# A nanobody against a YbbR-like domain

The target was a YbbR-like domain-containing protein from Thermocrinis.

Target sequence: MLRKLFLEDLHYKALALIIGFLFWFAVNFGTKSVISIEKELEIRNTEQKYTYKLSRKKVRMKIAFIERLVSTDMIDRVKPFVDVRGLPAGKHTLKVQVSNPYKLLISLEKLAPEEVEVYVVETPQRGE

Starting nanobody, numbered sequentially along the chain: QVQLQESGGGLVQAGGSLRLSCAKSGRTSSSNDMGWFRQAPGKEREFVAAIFPSGGITNYADSVKGRFTILRDKGMNTAYLQMNSLEPEDTAVYYCAADVIRSTTGYEADFWGQGTQVTVSS

The predicted pose of the binder on its target:
């Protein structure tokens, strides 16, 4: 009976060891590297009837990751963009968004600029 | 704010080797990557090499790939550029750089050293 009660606590002891190992692992192997990358700002969800002009074409991103878990190809897939869906002609201030397929491995630390101006102009009709 | 001191430049014969050193001091930057650029007389400054903060990933200009090696001390703010098989075309002022910015169109940096002259005689 007493041994049986002790054995019923093994799940909590095992869980505690797993949590302790994960914490130890995170502290010992969790050193993050921070780098700066600069990429051209993508314009997404454009409409053919409009021409889009950006106040800033390039965006700097500071990204953090554990170097042994992340390749240069993964870093290359992190891209800044603005979403112009449904915007009428005129001047708009939009937040810069970041497309990151690896959110568990690569974190965004800083984004500069955080907002850009987009000028939406009706495209002149061609004589076609 | 961030201070970079290069050393190890000088005159060397073609085919020879030279090692440059750079110590980073002052305020801790938000990015710990380091790199090397060079400027030949009458030319624009060009990228040579860069190294990630933990030293595991390196980048090189095509003109120096296979001949130059960038290294750094882990946990220290010191970077090295080992230059082998030097050619007269490698003659330039070599600049250490910190907070290297990796762009699809090239490399830039926020902080620069004073530069060290490397001269390769034929």
């Amino acid at each position: 009976m007493l041994r049986k009660l002790f054995l019923e606590d093994l799940h909590y002891k095992a869980l505690a060891l797993i949590i302790g190992f994960l914490f130890w692992f995170a502290v010992n192997f969790g050193t993050k590297s921070v780098i700066s990358i600069e990429k051209e700002l993508e314009i997404r969800n454009t409409e053919q009837k409009y021409t889009y002009k950006l106040s800033r074409k390039k965006v700097r991103m500071k990204i953090a990751f554990i170097e042994r878990l992340v390749s240069t190809d993964m870093i290359d897939r992190v891209k800044p963009f603005v979403d112009v869906r449904g915007l009428p002609a005129g001047k708009h201030t939009l937040k810069v968004q970041v497309s990151n397929p690896y959110k568990l491995l690569i974190s965004l630390e800083k984004l500069a600029p955080e907002e850009v101006e987009v000028y939406v102009v009706e495209t002149p009709q061609r004589g076609e | 704010q961030v201070q970079l001191q290069e050393s190890g430049g000088g005159l060397v014969q073609a085919g020879g080797s030279l090692r440059l050193s750079c110590a980073k001091s002052g305020r801790t930057s938000s990015s710990n990557d380091m790199g090397w650029f060079r400027q030949a007389p009458g030319k624009e400054r060009e990228f040579v090499a860069a190294i990630f903060p933990s030293g595991g990933i390196t980048n090189y200009a095509d003109s120096v790939k296979g001949r130059f090696t960038i290294l750094r001390d882990k946990g220290m703010n010191t970077a090295y550029l080992q230059m082998n098989s030097l050619e007269p075309e490698d003659t330039a002022v070599y600049y250490c750089a910190a907070d290297v910015i990796r762009s699809t169109t090239g490399y830039e940096a926020d902080f620069w050293g004073q530069g060290t002259q490397v001269t390769v005689s034929s």

All structures and binding outcomes here were computed, not measured.

## CDR3 and the strand around target Glu38

The first trial was Ile101→Asp/Ser103→Lys/Glu108→Tyr. The binder's Ile101 had rested against target Arg60 and its Ser103 against target Glu38, while Glu108 lay near that same negative charge. Modeling suggested that these swaps greatly loosened binding relative to the starting design. No reliable pose emerged, so charges that looked complementary were evidently not enough, and no one swap could be blamed.

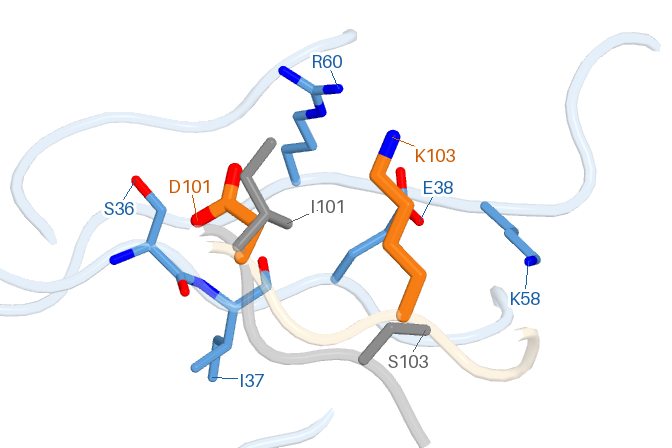
Ile101→Asp and Ser103→Lys are laid onto the earlier pose near target Glu38, Lys58 and Arg60, with old side chains gray, new ones orange and target residues blue. Dashes in these pictures mark polar contacts in a single prediction; the text goes by what most predictions agree on, which may be fewer bonds.

Trial 2, Pro53→Leu/Ile101→Leu, replaced a CDR2 proline that lay against target Ser33 and Ile35, along with the isoleucine beside target Arg60. The variant was predicted to be far less able to bind, and it had no dependable pose. Both positions stayed hydrophobic, so the proline's rigidity or the isoleucine's branching may have mattered.

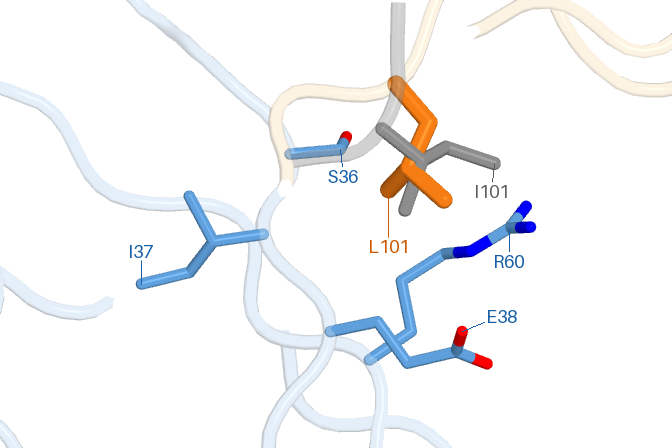
Ile101→Leu is shown beside target Ser36, Ile37, Glu38 and Arg60.

## CDR2 and CDR3, from target Phe65 to Lys58

Trial 3 made Phe52→Leu/Gly55→Glu/Thr105→Asp. Phe52 had nestled among target Ile35, Phe65, Glu67 and Ile75, Gly55 had grazed Glu67, and Thr105 had hydrogen-bonded to target Lys58. Predicted affinity fell sharply, and the binder could not be placed with confidence. Losing an aromatic ring from a largely nonpolar patch and setting an acid beside Glu67 were both plausible costs.

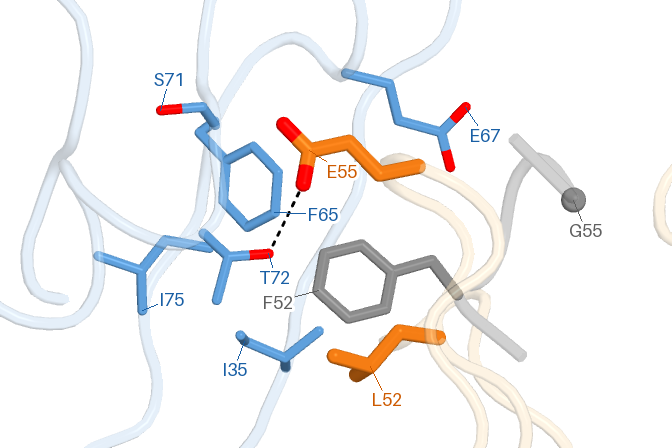
Phe52→Leu and Gly55→Glu are shown near target Ile35, Phe65, Glu67 and Ile75.

In trial 4, Ser54→Arg/Ser103→Asn, the first serine had hydrogen-bonded to target Ser33 and held target Glu67 by packing and a backbone hydrogen bond. The second had touched target Glu38. The variant showed much poorer predicted binding, with no settled pose. Arginine might have paired with Glu67, but perhaps needed more room than the site offered.

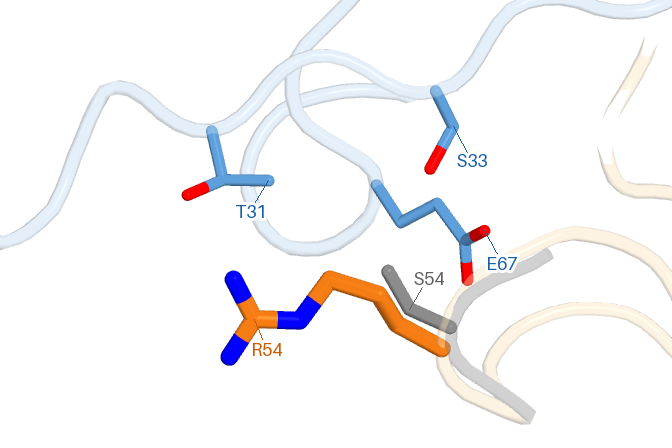
Ser54→Arg is laid onto the earlier pose beside target Thr31, Ser33 and Glu67.

Trial 5 combined Asp33→Asn/Phe52→Trp/Ser54→Asp. The binder's Asp33 had only brushed target Ile35 and Ser36, Phe52 had covered the patch around target Phe65, and Ser54 had linked target Ser33 and Glu67. Relative to the running best, the computed interaction was far weaker, and its geometry was uncertain. The larger ring may have crowded the patch, or the new aspartate may have repelled Glu67.

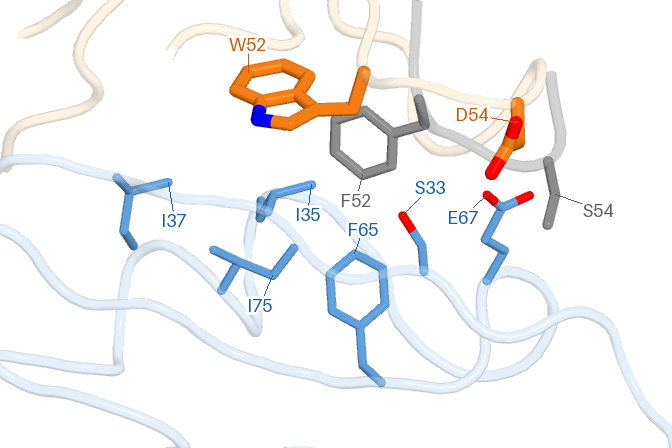
Phe52→Trp and Ser54→Asp are shown among target Ser33, Ile35, Phe65 and Glu67.

Trial 6, Gly55→Glu/Thr105→Pro, changed the glycine at the edge of target Glu67 and the threonine bonded to target Lys58. The predicted verdict was a much worse binder, without a trustworthy pose. Proline has no hydroxyl to offer Lys58, and the glutamate may again have been unwelcome near Glu67.

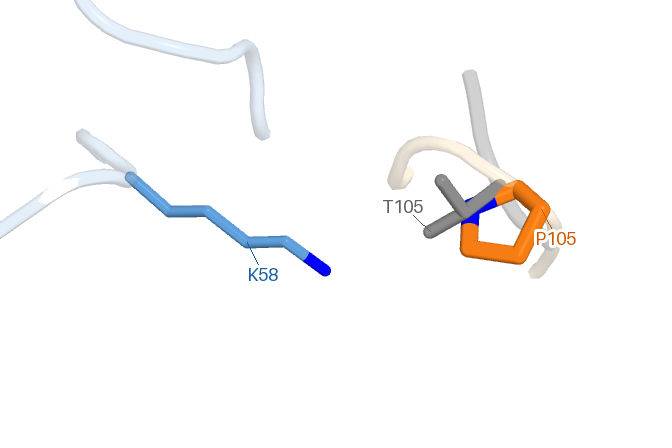
Thr105→Pro is laid onto the earlier pose beside target Lys58.

Trial 7 was the single swap Ser103→Ala, at the residue resting on target Glu38. The model suggested looser binding than the running best and gave no firm pose. Since only a hydroxyl had been removed, some polar character may have been useful at this charged part of the target.

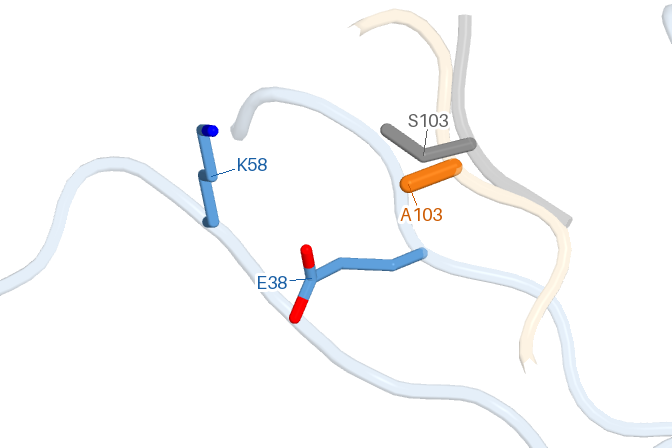
Ser103→Ala is shown near target Glu38 and Lys58.

## The loops around target Glu67 and Ile35

Trial 8, Gly56→Ser, altered a CDR2 glycine that had made only glancing contact with target Glu67. The variant was expected to be better able to bind, and it became the running best. Ser56 hydrogen-bonded to Glu67, Ser54 traded its packing on that residue for another hydrogen bond, and the binder's Ile57 reached target Thr72. A small hydroxyl donor probably suited the carboxylate while adding little bulk.

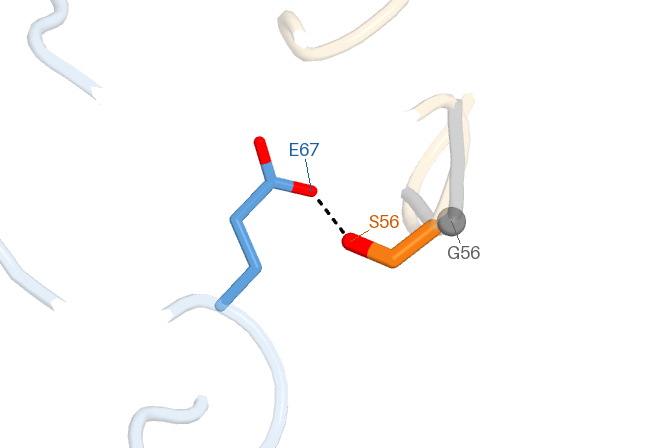
Gly56→Ser is shown beside target Glu67.

Trial 9 added Ser30→Ile/Pro53→Phe/Ile101→Glu to that design. Ser30 had lightly touched target Val34 and Lys62, Pro53 had sat on target Ser33 and Ile35, and Ile101 had leaned on target Arg60. Computed affinity dropped steeply, leaving no credible pose. The trial echoed earlier ones that enlarged position 53 or made position 101 acidic, though it could not separate those effects.

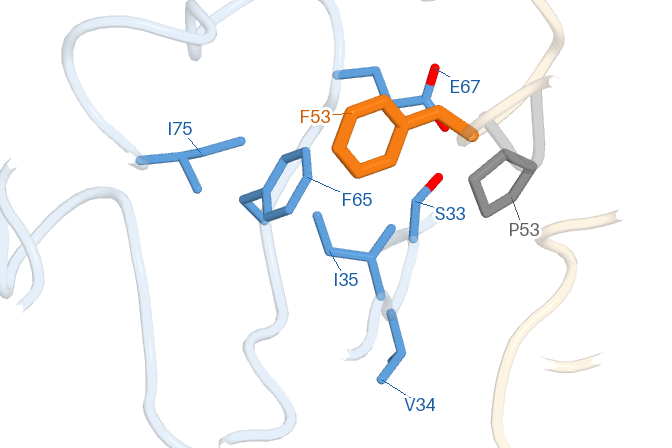
Pro53→Phe is laid onto the earlier pose near target Ser33, Val34, Ile35 and Phe65.

Trial 10 was Phe52→Tyr/Asn59→Val/Ser103→Lys. Phe52 had contacted target Ile35, Phe65, Glu67 and Ile75, Asn59 had lacked a steady partner, and Ser103 had touched target Glu38. The variant showed better predicted binding, and all three swaps were carried forward.

Tyr52 kept the ring's contacts except Ile75, Val59 skimmed target Thr72, and Lys103 lay near the like charge of target Lys58. The binder's Ile57 moved from Thr72 to Glu67, adding packing and a backbone hydrogen bond, and Ser54 packed on Glu67 again. Ser56 lost its hydrogen bond, and Pro53 left target Ile35. The gain may have come from this reseating of CDR2, but no single swap could be credited.

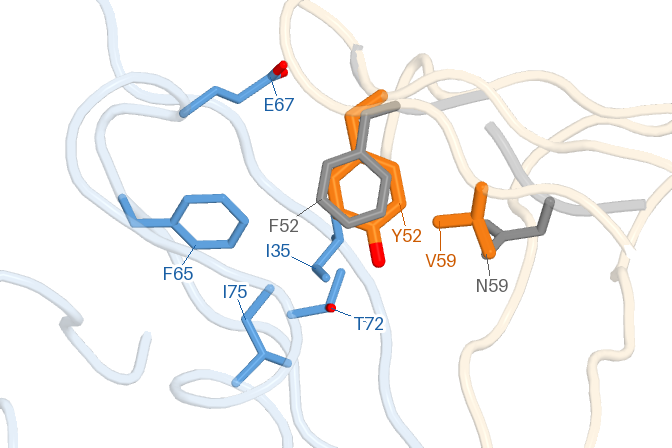
Phe52→Tyr and Asn59→Val are shown near target Ile35, Phe65, Glu67 and Thr72.

In trial 11, Ser54→Tyr/Ile101→Val, the serine had been packed against and hydrogen-bonded to target Glu67. The isoleucine had spanned target Ser36, Ile37, Glu38 and Arg60. Against the running best, the predicted interaction was much weaker, and no clear pose formed. Tyrosine may have been too bulky for its site, or valine too short to cover the strand.

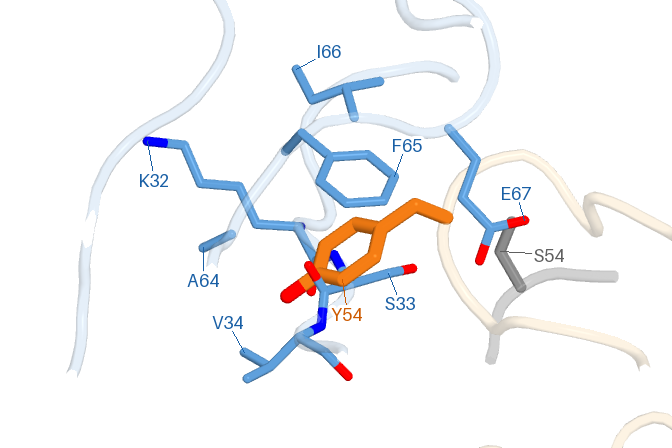
Ser54→Tyr is laid onto the earlier pose near target Ser33, Phe65 and Glu67.

## CDR1 and CDR2 along target residues 33 to 36

Trial 12 made Ser30→Gln/Ser31→Arg/Ser54→Lys, replacing serines that had hydrogen-bonded to target Lys62, Ser36 and Glu67, respectively. The result was predicted to be a far worse binder.

Gln30 found no lasting partner. Arg31 packed on target Val34, made a backbone-to-backbone hydrogen bond with it and formed a salt bridge with target Glu109. Lys54 touched target Thr31 and Glu67 and kept the backbone bond to the latter. Other contacts appeared, including a salt bridge from the binder's Asp99 to Lys62, but Ile57 let go of Glu67 and Ile101 of target Ile37. The long side chains may have shifted the binder at a cost that new salt bridges did not repay.

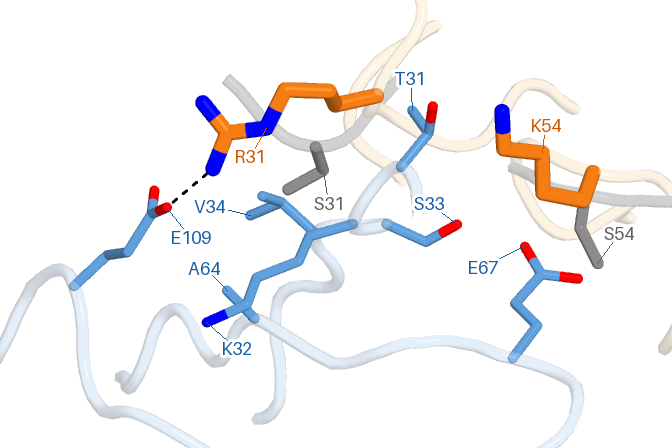
Ser31→Arg and Ser54→Lys are shown near target Thr31, Val34, Glu67 and Glu109, with the old binder laid onto the new pose.

Trial 13, Asp33→Ile/Ser54→Ala, changed an aspartate that scarcely met target Ile35 and the serine that packed on and bonded to target Glu67. The modeled complex suggested tighter binding, making this the running best.

Ile33 packed on Ile35, and Pro53 regained its contact there. Ala54 kept the packing and backbone bond to Glu67, so the hydroxyl seemed dispensable. Lys103 now packed on and formed a salt bridge with target Glu38, while Ser30 lost its bond to target Lys62 and Ile101 left target Arg60. Replacing a charge with a hydrocarbon beside Ile35 was a plausible benefit, although neither swap was tested alone.

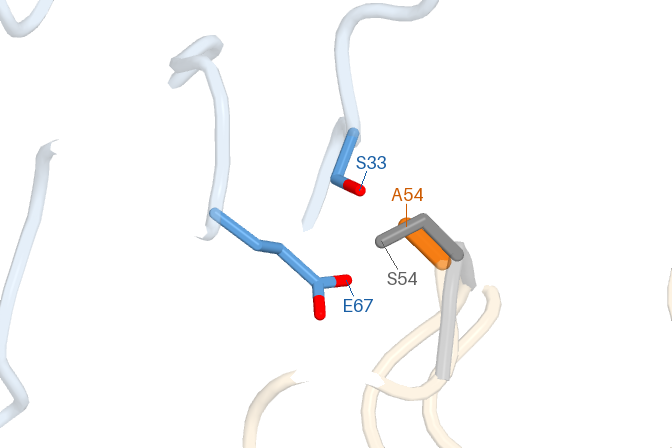
Ser54→Ala is shown beside target Ser33 and Glu67.

In trial 14, Ser31→Thr/Tyr52→Leu, the serine had rested on target Ser36 and the tyrosine on target Ile35 and Phe65. The variant was predicted to be less able to bind. Thr31 only grazed target Val34, whereas Leu52 kept both contacts and added target Glu67, and Ile101 returned to target Arg60. The contacts did not clearly explain the decline, though losing the Ser36 contact or the flat aromatic face may have contributed.

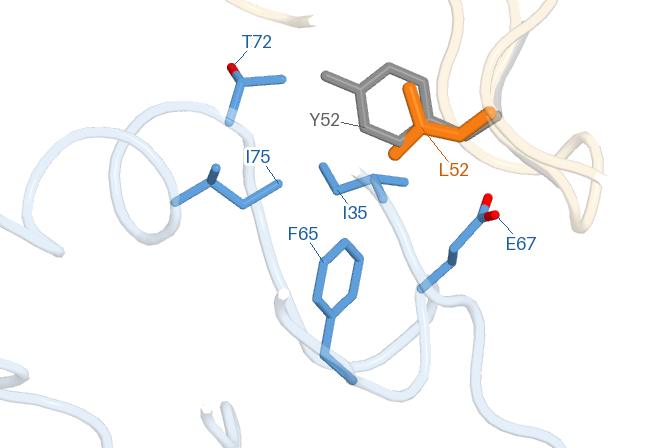
Tyr52→Leu is shown among target Ile35, Phe65, Glu67 and Ile75.

Trial 15, Ser31→Arg/Pro53→Leu, replaced the serine against target Ser36 and the proline against target Ser33 and Ile35. Expected affinity fell greatly, and the pose was left unresolved. Both swaps put larger residues against the target strand, which perhaps had no space for them.

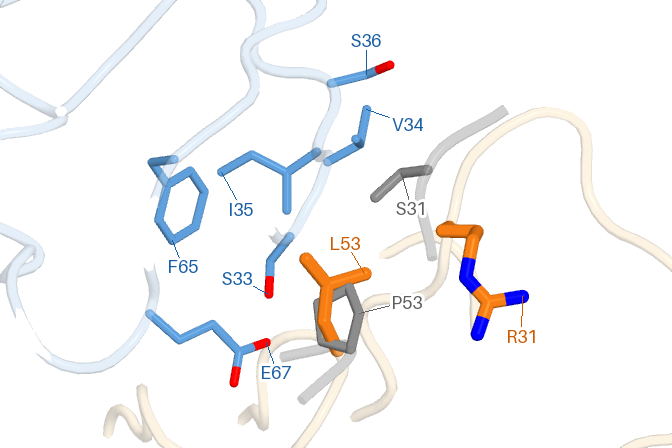
Pro53→Leu and Ser31→Arg are shown along target Ser33, Val34, Ile35 and Ser36.

Trial 16 was Ser31→Leu/Tyr52→Arg/Ala54→Asn. The old residues had touched target Ser36, the target's Ile35 and Phe65 pair, and target Glu67, respectively. The variant showed far poorer computed binding and no convincing pose. A charge on the nonpolar patch or extra bulk at positions 31 and 54 could have been responsible.

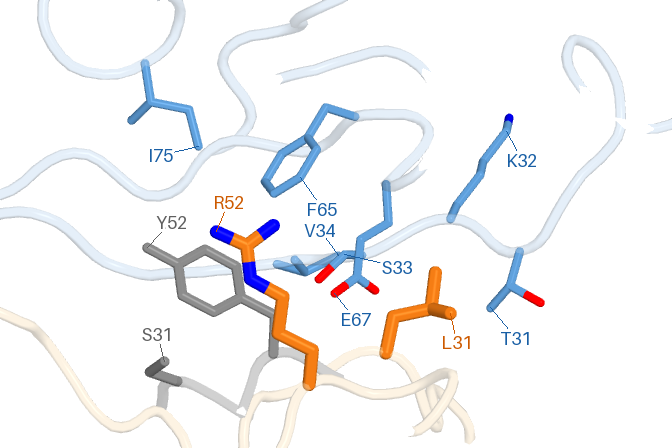
Tyr52→Arg and Ser31→Leu are shown near target Ser33, Val34, Phe65 and Glu67.

## The assembled interface

The best design overall came from trial 13 and carried Asp33→Ile/Phe52→Tyr/Ser54→Ala/Gly56→Ser/Asn59→Val/Ser103→Lys. It was predicted to bind far better than the start, with a confidently modeled interface.

Final sequence: QVQLQESGGGLVQAGGSLRLSCAKSGRTSSSNIMGWFRQAPGKEREFVAAIYPAGSITVYADSVKGRFTILRDKGMNTAYLQMNSLEPEDTAVYYCAADVIRKTTGYEADFWGQGTQVTVSS

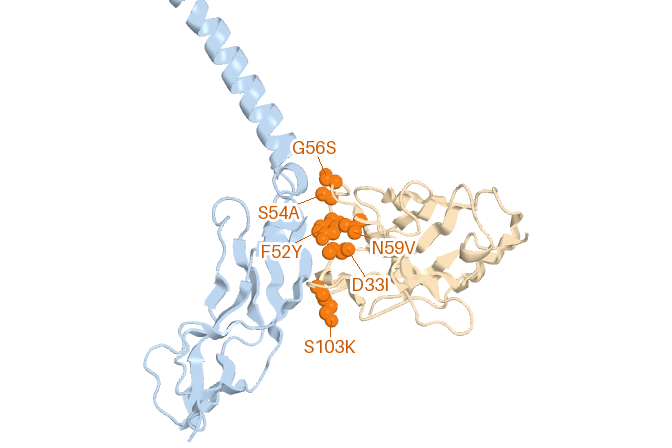
The final complex is shown with the target pale blue, the binder pale orange and the side chains that differ from the start as orange spheres.

The predictions favored a nonpolar cover for target Ile35 and Phe65, built from the binder's Ile33, Pro53 and a single aromatic ring at 52, best seen with tyrosine. Around target Glu67 they favored a compact loop of Ala54, Gly55, Ser56 and Ile57, each forming a backbone hydrogen bond to it. In CDR1, Ser31 lay against target Ser36, and Ser29 made a backbone hydrogen bond to target Lys62.

In CDR3, the favored arrangement had Ile101 on target Ser36 and Ile37, with the backbone of Arg102 paired to target Ser36 and Glu38. Salt bridges joined the binder's Arg102, Lys103 and Asp110 to target Asp76, Glu38 and Arg60, respectively. Like charges remained between Lys103 and target Lys58, and between Glu108 and target Glu38.

The predictions argued against residues larger than serine at 31 or 54, glutamate at 55, leucine, tryptophan or arginine at 52, and replacing Pro53, Ile101 or Thr105. Those warnings all came from combined swaps and remained tentative, whereas the preference for serine over alanine at 103 was seen on its own. Overall, the models favored close packing and backbone hydrogen bonds over large side chains added to reach a nearby charge.